A minibinder at the edge of a sheet in GTP cyclohydrolase 1

The surface covered by the binder lay on GTP cyclohydrolase 1 from Ferroacidibacillus organovorans. It consisted of an exposed beta strand, the loop leading into it and parts of the neighbouring helices, and it offered a mixture of backbone hydrogen-bonding groups, nonpolar side chains and charges. The binder was a miniprotein of 66 residues. All structures described here, and every gain, loss or lack of change, were computed rather than measured.

Target sequence: MAHVDQEKIQAAVRMILEAVGENPDREGLLETPARVGRLYAEVFAGLHQDPREQLQTIFNEDHNELVLVKDITFYSMCEHHLVPFFGKAHVAYIPQGAKITGLSKLARLVESAARRPQLQERLTATVADSLVDQLDPLGVAVMVEAEHMCMAMRGVNKPGTKTLTTAVRGAFLEDSHRRAEVFQMMRQ

Starting binder sequence: VILTEDQLDQLIDYLLGGPVVNMTVHIGDVTEDPDDPRFDVRVDIVDADGEPFDREVDAFIEEIRR

A model of the two together, with the target as the first chain:
């Protein structure tokens, strides 16, 4: 399957509506299967992308300084119940070998990695590993903070629960001072 | 565990700059008095090698709650 099959999603949505005891032919639900089909085509588009391919490698020998992009908004789906988790990703790397990428490409990397059913920990690791694989940097640091709708909806009224995950590679794994500094920058 | 805002900041600084890498922290806002923010915090070590990191994190949490 090379794409999201919206017709199959529409049929499944109708079945879900019937199974929960709704009338899928009532006026308010007539367009719901089509709307969900379009929604899932958007939020699962990353399943048919390789996140590494979002990174356009540019060679610039004058760039060895830390690159940091903060507050990249993302929306993803928890694989346990297909319910959203969403929040912000903060991505940093230290170039080496003159390999860099555009700042907008870091946001596209996160979007591609997020648009699939998964766990927050996997999203965090995928972003970090994609940078390692594509740019061979001296180090990578990724922080993801998100609210999970499955906890907000299913817990004993625990709205506002936030989950923080991190992934570090290379110099940030080995050097605690660099690690602390970059994470402090992400929290500002 | 339930922490004040200052205690939560101390824990996050410890985790992000210290002994545990590649981790998950759950933070739930359980504030009842807006002048005294309170957070229910759980640390879940997803790729820790063993017991020493768990004990060190637990010990730090106990220390800052005093």
């Amino acid at each position: 399957m090379a794409h999201v099959d919206q017709e199959k999603i529409q049929a499944a949505v109708r079945m879900i509506l019937e199974a929960v005891g709704e009338n899928p032919d009532r006026e308010g639900l007539l367009e719901t299967p089509a709307r969900v089909g379009r929604l899932y085509a958007e939020v699962f588009a990353g399943l048919h992308q390789d996140p590494r391919e979002q990174l356009q490698t540019i060679f610039n020998e004058d760039h060895n300084e830390l690159v940091l992009v903060k507050d990249i908004t993302f929306y993803s789906m928890c694989e346990h119940h297909l319910v959203p988790f969403f929040g912000k990703a903060h991505v940093a790397y230290i170039p080496q070998g003159a390999k860099i990428t555009g700042l907008s490409k870091l946001a596209r990397l996160v979007e591609s990695a997020a648009r699939r059913p998964q766990l927050q920990e996997r999203l965090t690791a995928t972003v970090a590993d994609s940078l390692v694989d594509q740019l061979d940097p001296l180090g990578v640091a990724v922080m993801v903070e998100a609210e999970h709708m499955c906890m907000a909806m299913r817990g004993v009224n625990k709205p506002g629960t936030k989950t923080l995950t991190t992934a570090v590679r290379g110099a940030f794994l080995e050097d605690s001072h660099r690690r602390a500094e970059v994470f402090q920058m992400m929290r500002q | 565990v339930i922490l004040t805002e200052d205690q939560l900041d101390q824990l996050i600084d410890y985790l992000l700059g210290g002994p545990v890498v590649n981790m998950t922290v759950h933070i739930g806002d359980v504030t009842e008095d807006p002048d005294d923010p309170r957070f229910d915090v759980r640390v879940d070590i997803v790729d820790a090698d063993g017991e020493p990191f768990d004990r060190e994190v637990d010990a730090f949490i106990e220390e800052i709650r005093r």

In the starting model, the binder's second strand ran alongside the target's strand, with binder M23, V25 and I27 making backbone hydrogen bonds to target T166, L164 and K162, respectively. Between them, binder T24 and H26 hydrogen-bonded to target E121 and T163, while binder V21 rested against target V168, L173 and R179. The binder's first helix laid I12 and L16 over a patch formed by target M143, L164, F183 and R187, and its D9 and D13 formed salt bridges with that arginine. The backbone of binder G18 hydrogen-bonded to target R179, and binder D40 paired with target K158. Each variant was made from, and compared with, the best design up to that point, called the baseline.

Given D9->G, the model expected essentially unaltered binding. Glycine at this position in the first helix gave up the salt bridge to target R187 and made no lasting contact in its place. The bridge was apparently dispensable, perhaps because binder D13 was available to pair with the same arginine.

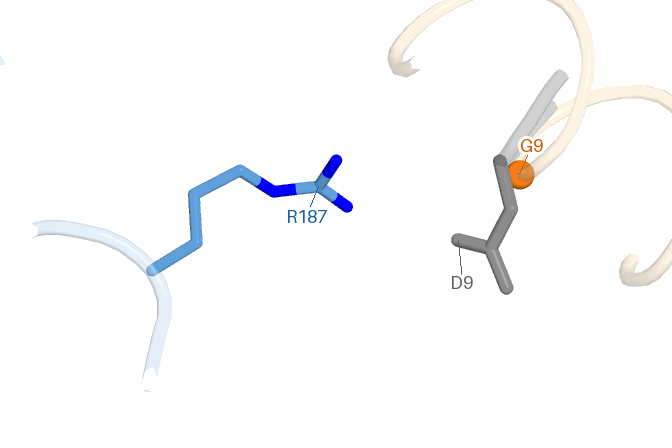
D9->G beside target R187, with the old side chain in gray, the new residue in orange and the target in blue. These views use one predicted model apiece and draw its polar contacts as dashes; the discussion ignores those that don't recur across predictions.

With V25->E in place, predicted binding fell. The valine had sat in the middle of the paired strand, its backbone bonded to target L164, and the variant could not be placed on the target with confidence. A plausible reason for the loss was the cost of stripping water from a carboxylate beside a leucine, compounded by glutamate's weaker preference for strands.

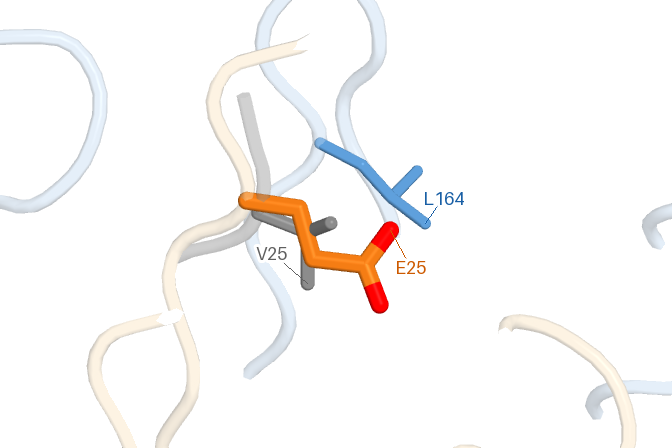
V25->E beside target L164.

Against the target, the V25->M variant was predicted to perform on par with the baseline. Its placement was also uncertain, so the fate of the backbone bond to target L164 could not be read. The contrast with glutamate suggested that a longer side chain was acceptable here if it was nonpolar.

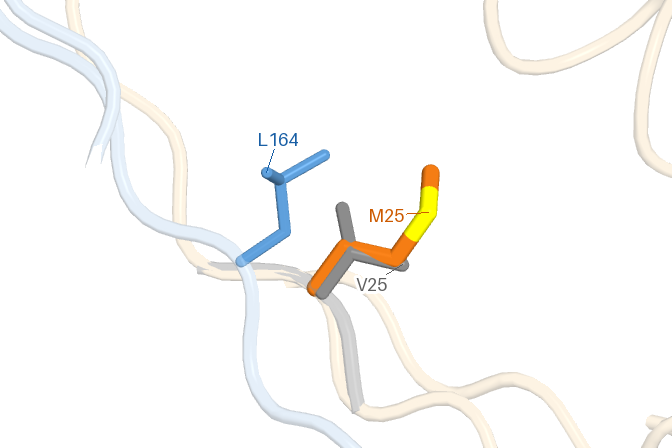
V25->M beside target L164.

After L16->F, the computed affinity was about the same. Leucine in the first helix had nestled against target M143, F183 and R187. Phenylalanine preserved the hydrophobic character suited to that patch, but the model gave no dependable arrangement from which to judge the ring's contacts.

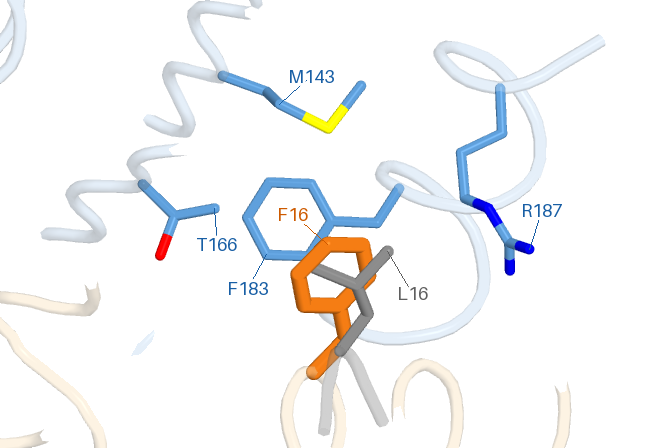
L16->F with target M143, T166, F183 and R187.

Given L16->Y/T24->A/V46->H, expected binding was little changed. Of the leucine's partners, tyrosine retained only target M143. Alanine at binder position 24 lost the hydrogen bond to target E121 and merely grazed T165, whereas the histidine in the third strand reached E121 from a position that had made no steady contact. Losses and gains may have cancelled, or each may have been small, and the starting design remained the baseline.

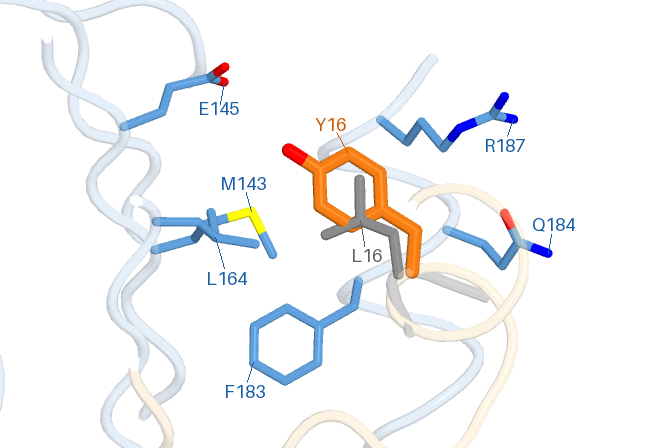
L16->Y, with the old binder laid onto the new pose, among target residues including M143, L164, F183 and R187.

With I12->V/L16->R/V46->F in place, modelled binding declined. Binder I12 and L16 had covered the patch around target L164, F183 and R187, and no reliable geometry emerged for their replacements. Bringing an arginine into nonpolar surroundings near target R187 was a likely liability, although its effect could not be separated from those of the other substitutions.

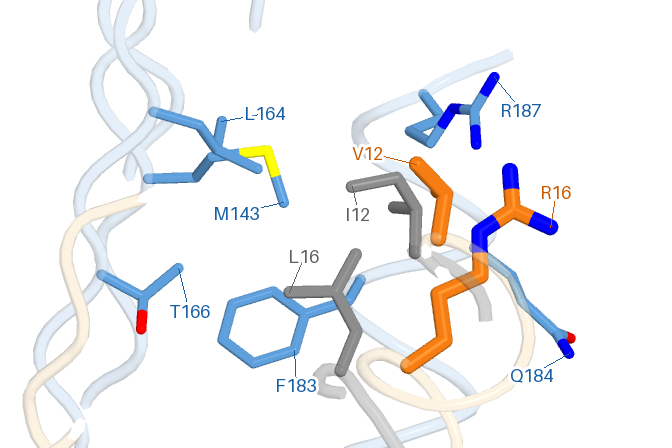
L16->R and I12->V among target residues including M143, L164, F183 and R187.

The I27->Y variant performed about as well as the baseline in the prediction. Tyrosine kept the backbone bond to target K162, lay against that lysine and added a hydrogen bond to target E145. The additions brought no evident benefit, possibly because an exposed hydrogen bond largely replaces bonds that both partners would otherwise make with water.

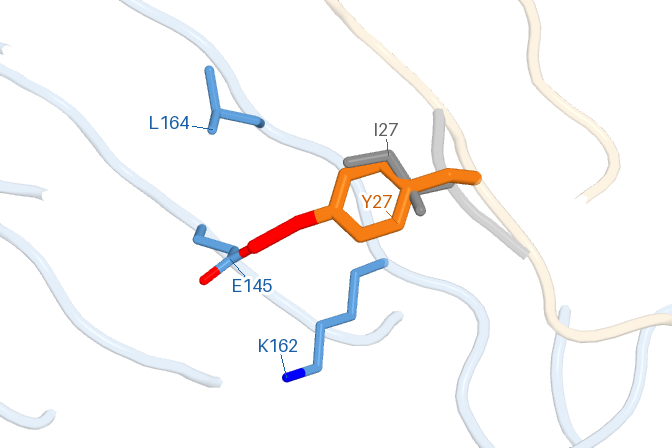
I27->Y with target E145, K162 and L164.

After V25->L, the predicted affinity stayed much as it was. Leucine preserved the backbone pairing with target L164 and added side-chain contact with it, but binder L16 lost its contact with target M143. One hydrophobic contact seemed to have been traded for another, and leucine joined methionine as a tolerated nonpolar replacement.

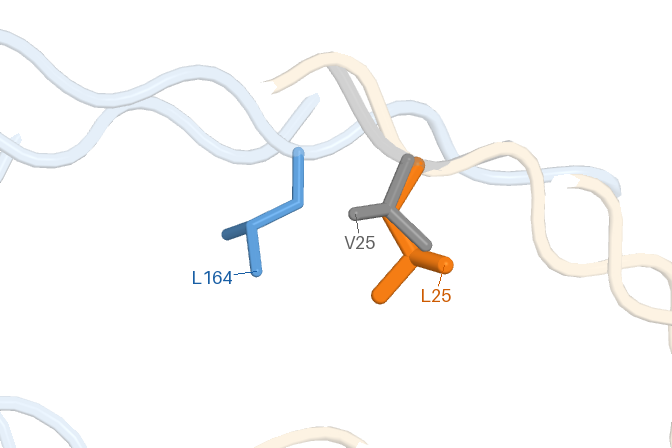
V25->L beside target L164.

Given V21->A, the model expected greatly improved binding. At the beginning of the second strand, valine had pressed against target V168, L173 and R179. Alanine engaged the target through its backbone instead, pairing with the backbone of V168 and hydrogen-bonding to R169. The branched side chain had probably held the strand away, and a methyl group let it approach closely enough to extend the pairing. The gain came despite the loss of the hydrogen bond from binder T24 to target E121 and of the packing of binder H26 against target T163. This variant became the baseline.

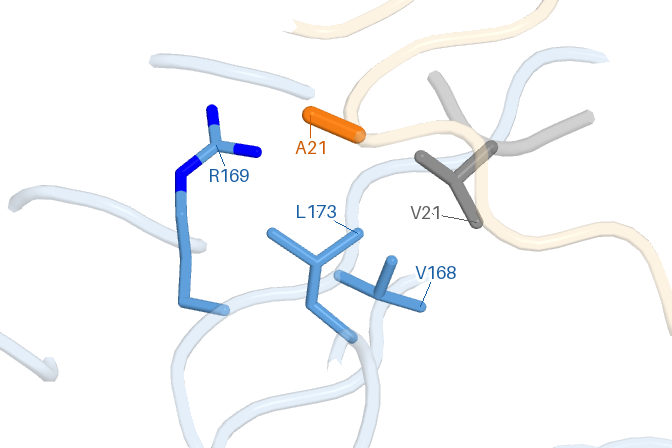
V21->A, with the old binder laid onto the new pose, beside target V168, R169 and L173.

With D13->L in place, predicted binding dropped. The aspartate had formed a salt bridge with target R187, which leucine only brushed. Set against the neutral removal of binder D9, this suggested that the acids facing the arginine were unequal, with D13 the more useful partner.

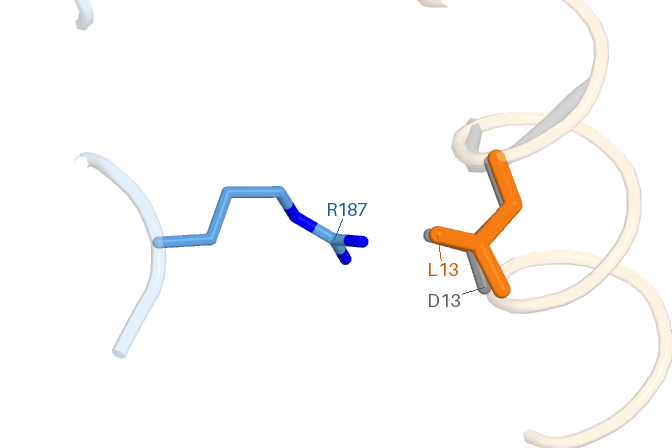
D13->L beside target R187.

Against the target, the T24->A variant was computed to be level with the baseline. Threonine by now only lay against target E121 and T165, and alanine kept the contact with E121. Elsewhere, binder H26 regained its packing against target T163, while binder D44 came close to the like charge of E121. The threonine hydroxyl appeared to contribute little on balance.

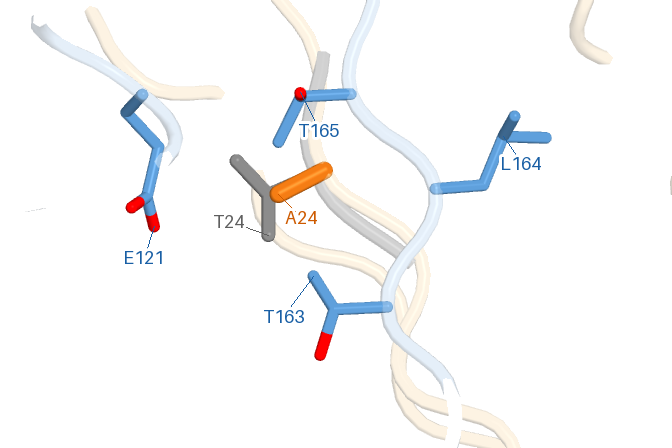
T24->A with target E121, T163, L164 and T165.

After I12->W, the predicted affinity was far lower. Tryptophan touched target L164 and R187 just as isoleucine had, but the surrounding interface changed. Binder D13 lost its salt bridge to target R187, binder G17 its backbone bond to target R179, and binder A21 its pairing with target V168. New contacts from binder N22, M23 and H26 did not compensate. The large indole ring probably displaced the helix and disturbed the beginning of the strand.

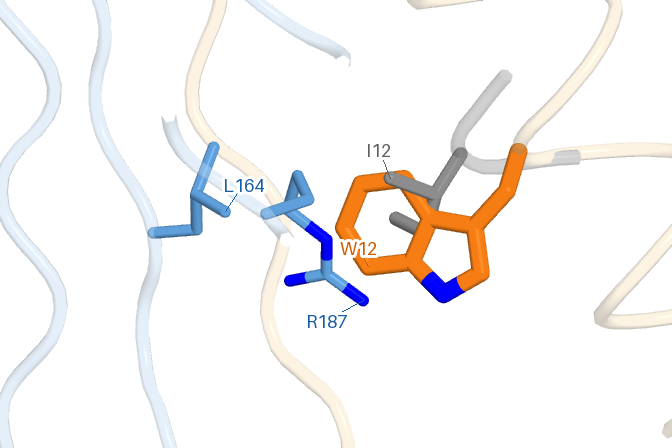
I12->W with target L164 and R187.

Given D9->E/G18->L/V20->I, binding was expected to improve. Glutamate did not maintain the salt bridge to target R187. In the binder's loop, L18 made the same backbone bond to target R179 as glycine had, and I20, like valine, only skimmed target V168 and L173. These contacts did not explain the gain. Replacing a glycine may have limited the loop's flexibility, but no single substitution could be credited. All three were carried into the new baseline.

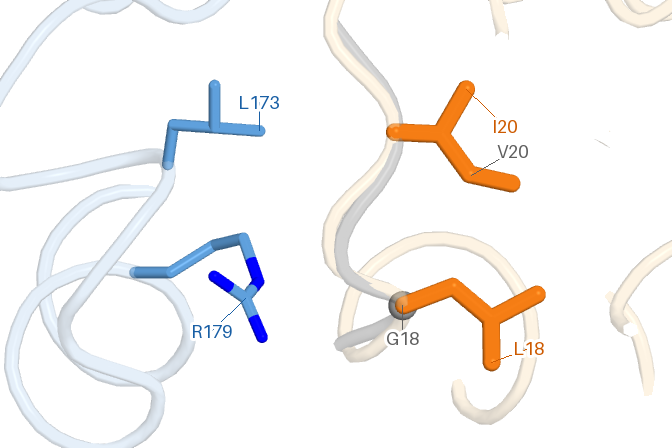
G18->L and V20->I with target L173 and R179.

With N22->V in place, computed binding fell sharply. Asparagine in the second strand had hydrogen-bonded to target R169, whereas valine made only glancing contact with T166 and R169. Binder T24 regained its bond to target E121 and binder H26 its packing against target T163, without making up the difference. Although valine generally suits strands, its side chain cannot hydrogen-bond to an arginine, and that probably mattered more here.

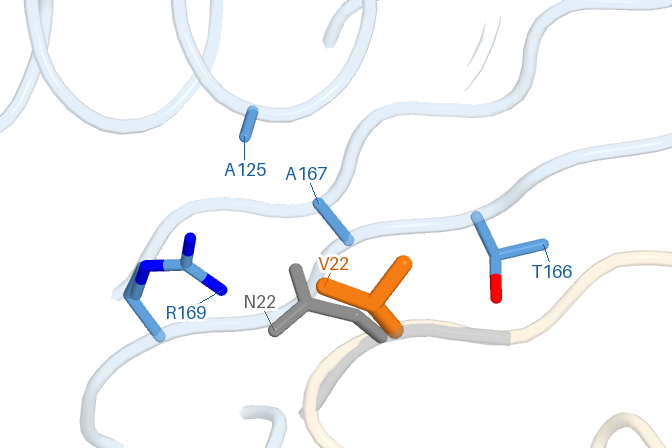
N22->V with target A125, T166, A167 and R169.

The I45->A variant outperformed the baseline in the prediction. Neither residue at this third-strand position made steady contact with the target, and the only change noted at the interface was that binder I12 ceased to rest on target L164. The contacts therefore offered no explanation, though an adjustment within the binder's own fold was possible. The substitution was kept in the baseline.

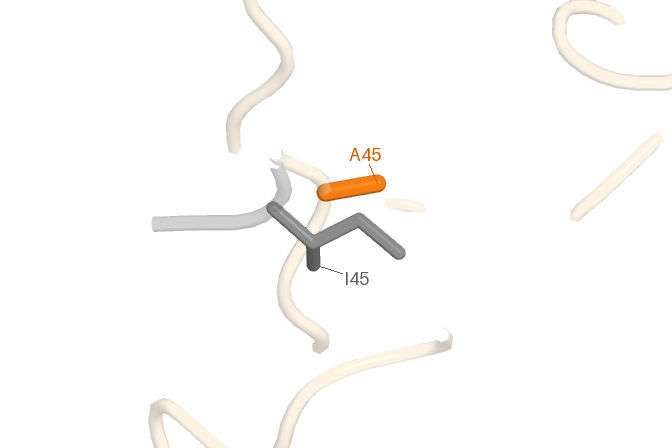
I45->A, with no target residue close enough to be drawn.

After V25->Y/I27->V/D58->E, the modelled affinity was lower. Tyrosine kept both the backbone bond and the side-chain contact that V25 now made with target L164, and position 58 in the second helix still had no steady contact. Valine at position 27, however, lost the backbone bond to target K162 and scarcely reached that residue or T161. Fraying at this end of the paired strand was a reasonable inference, whether caused by the smaller valine or by the bulky tyrosine nearby.

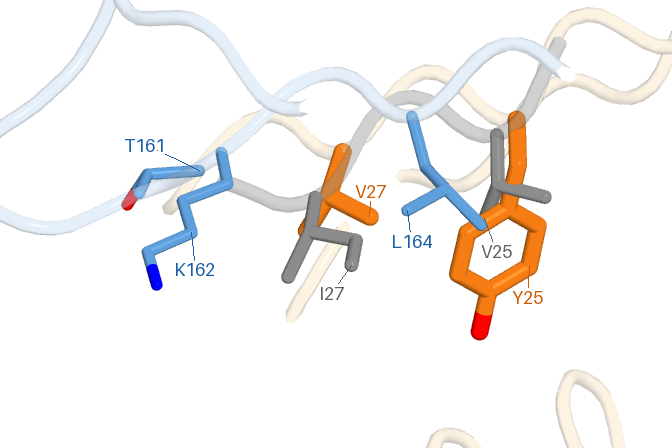
V25->Y and I27->V with target T161, K162 and L164.

Given D29->K, the model anticipated no real change in binding. Aspartate at the far end of the second strand had lightly touched target P159 and G160, and lysine was similarly loose beside K158 and P159. Binder P19 and A21 gained contacts with target R179 and L173, respectively. Tolerance of a charge reversal suggested that position 29 was peripheral, and the baseline stood.

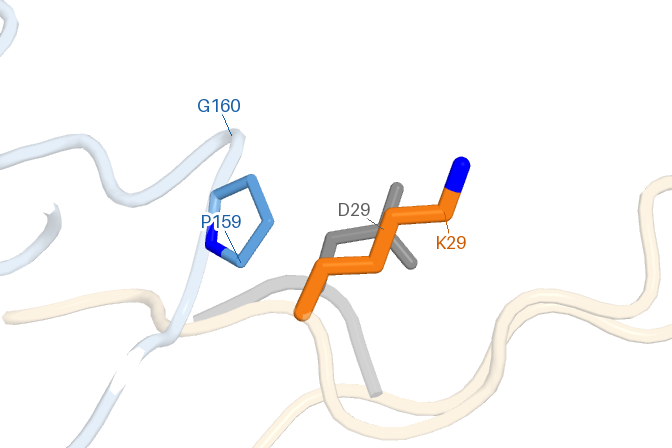
D29->K with target P159 and G160.

With L18->A/N22->H/H26->T in place, predicted binding weakened. Alanine kept the backbone bond to target R179, but histidine at position 22 lost the hydrogen bond to target R169, and threonine at position 26 lost the one to target T163. Binder L16 also parted from target M143, and new contacts from binder M23, T24 and A48 did not offset the changes. The result agreed with a role for N22, although the combination did not isolate it.

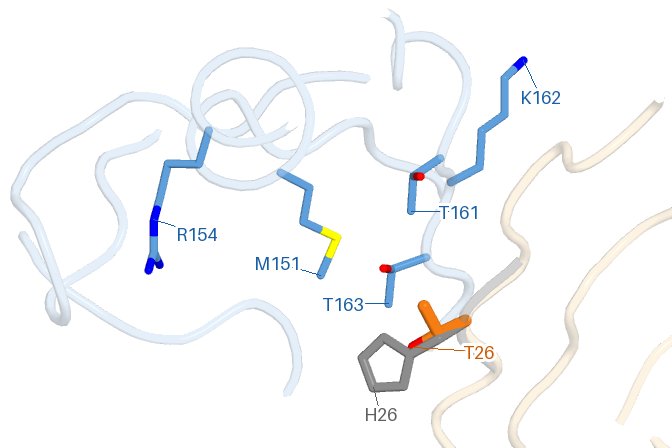
H26->T with target M151, R154, T161, K162 and T163.

The best design of the series carried D9->E/G18->L/V20->I/V21->A/I45->A. It was predicted to bind far better than the starting design, and its interface was modelled with confidence.

Final binder sequence: VILTEDQLEQLIDYLLGLPIANMTVHIGDVTEDPDDPRFDVRVDAVDADGEPFDREVDAFIEEIRR

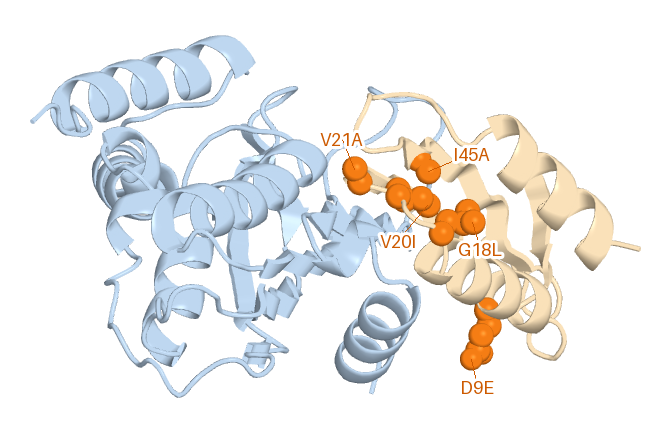
The whole final complex, with the target in pale blue, the binder in pale orange and the side chains that differ from the start as orange spheres.

Taken together, the predictions favored a binder that extended the target's sheet, with the backbones of binder positions 21, 23, 25 and 27 paired to target V168, T166, L164 and K162. Along that strand they preferred a small alanine at 21 and an asparagine at 22 able to hydrogen-bond to target R169. Position 25 accepted valine, leucine or methionine, and H26 retained a bond to target T163, though its value was never tested alone. On the helix, the favored arrangement had a moderately sized aliphatic residue at 12, an aspartate at 13 facing target R187, and a hydrophobic residue at 16 over target M143 and F183, followed by backbone bonds from 17 and 18 to target R179. Alanine at 45 and the combination of E9, L18 and I20 helped for reasons the contacts did not reveal, while positions 9, 24 and 29, and tyrosine at 27, left room for variation. The predictions argued against a bulky ring at 12, a nonpolar replacement at 13 or 22, an acid at 25 and, less certainly, an arginine at 16, along with changes that loosened either end of the paired strand.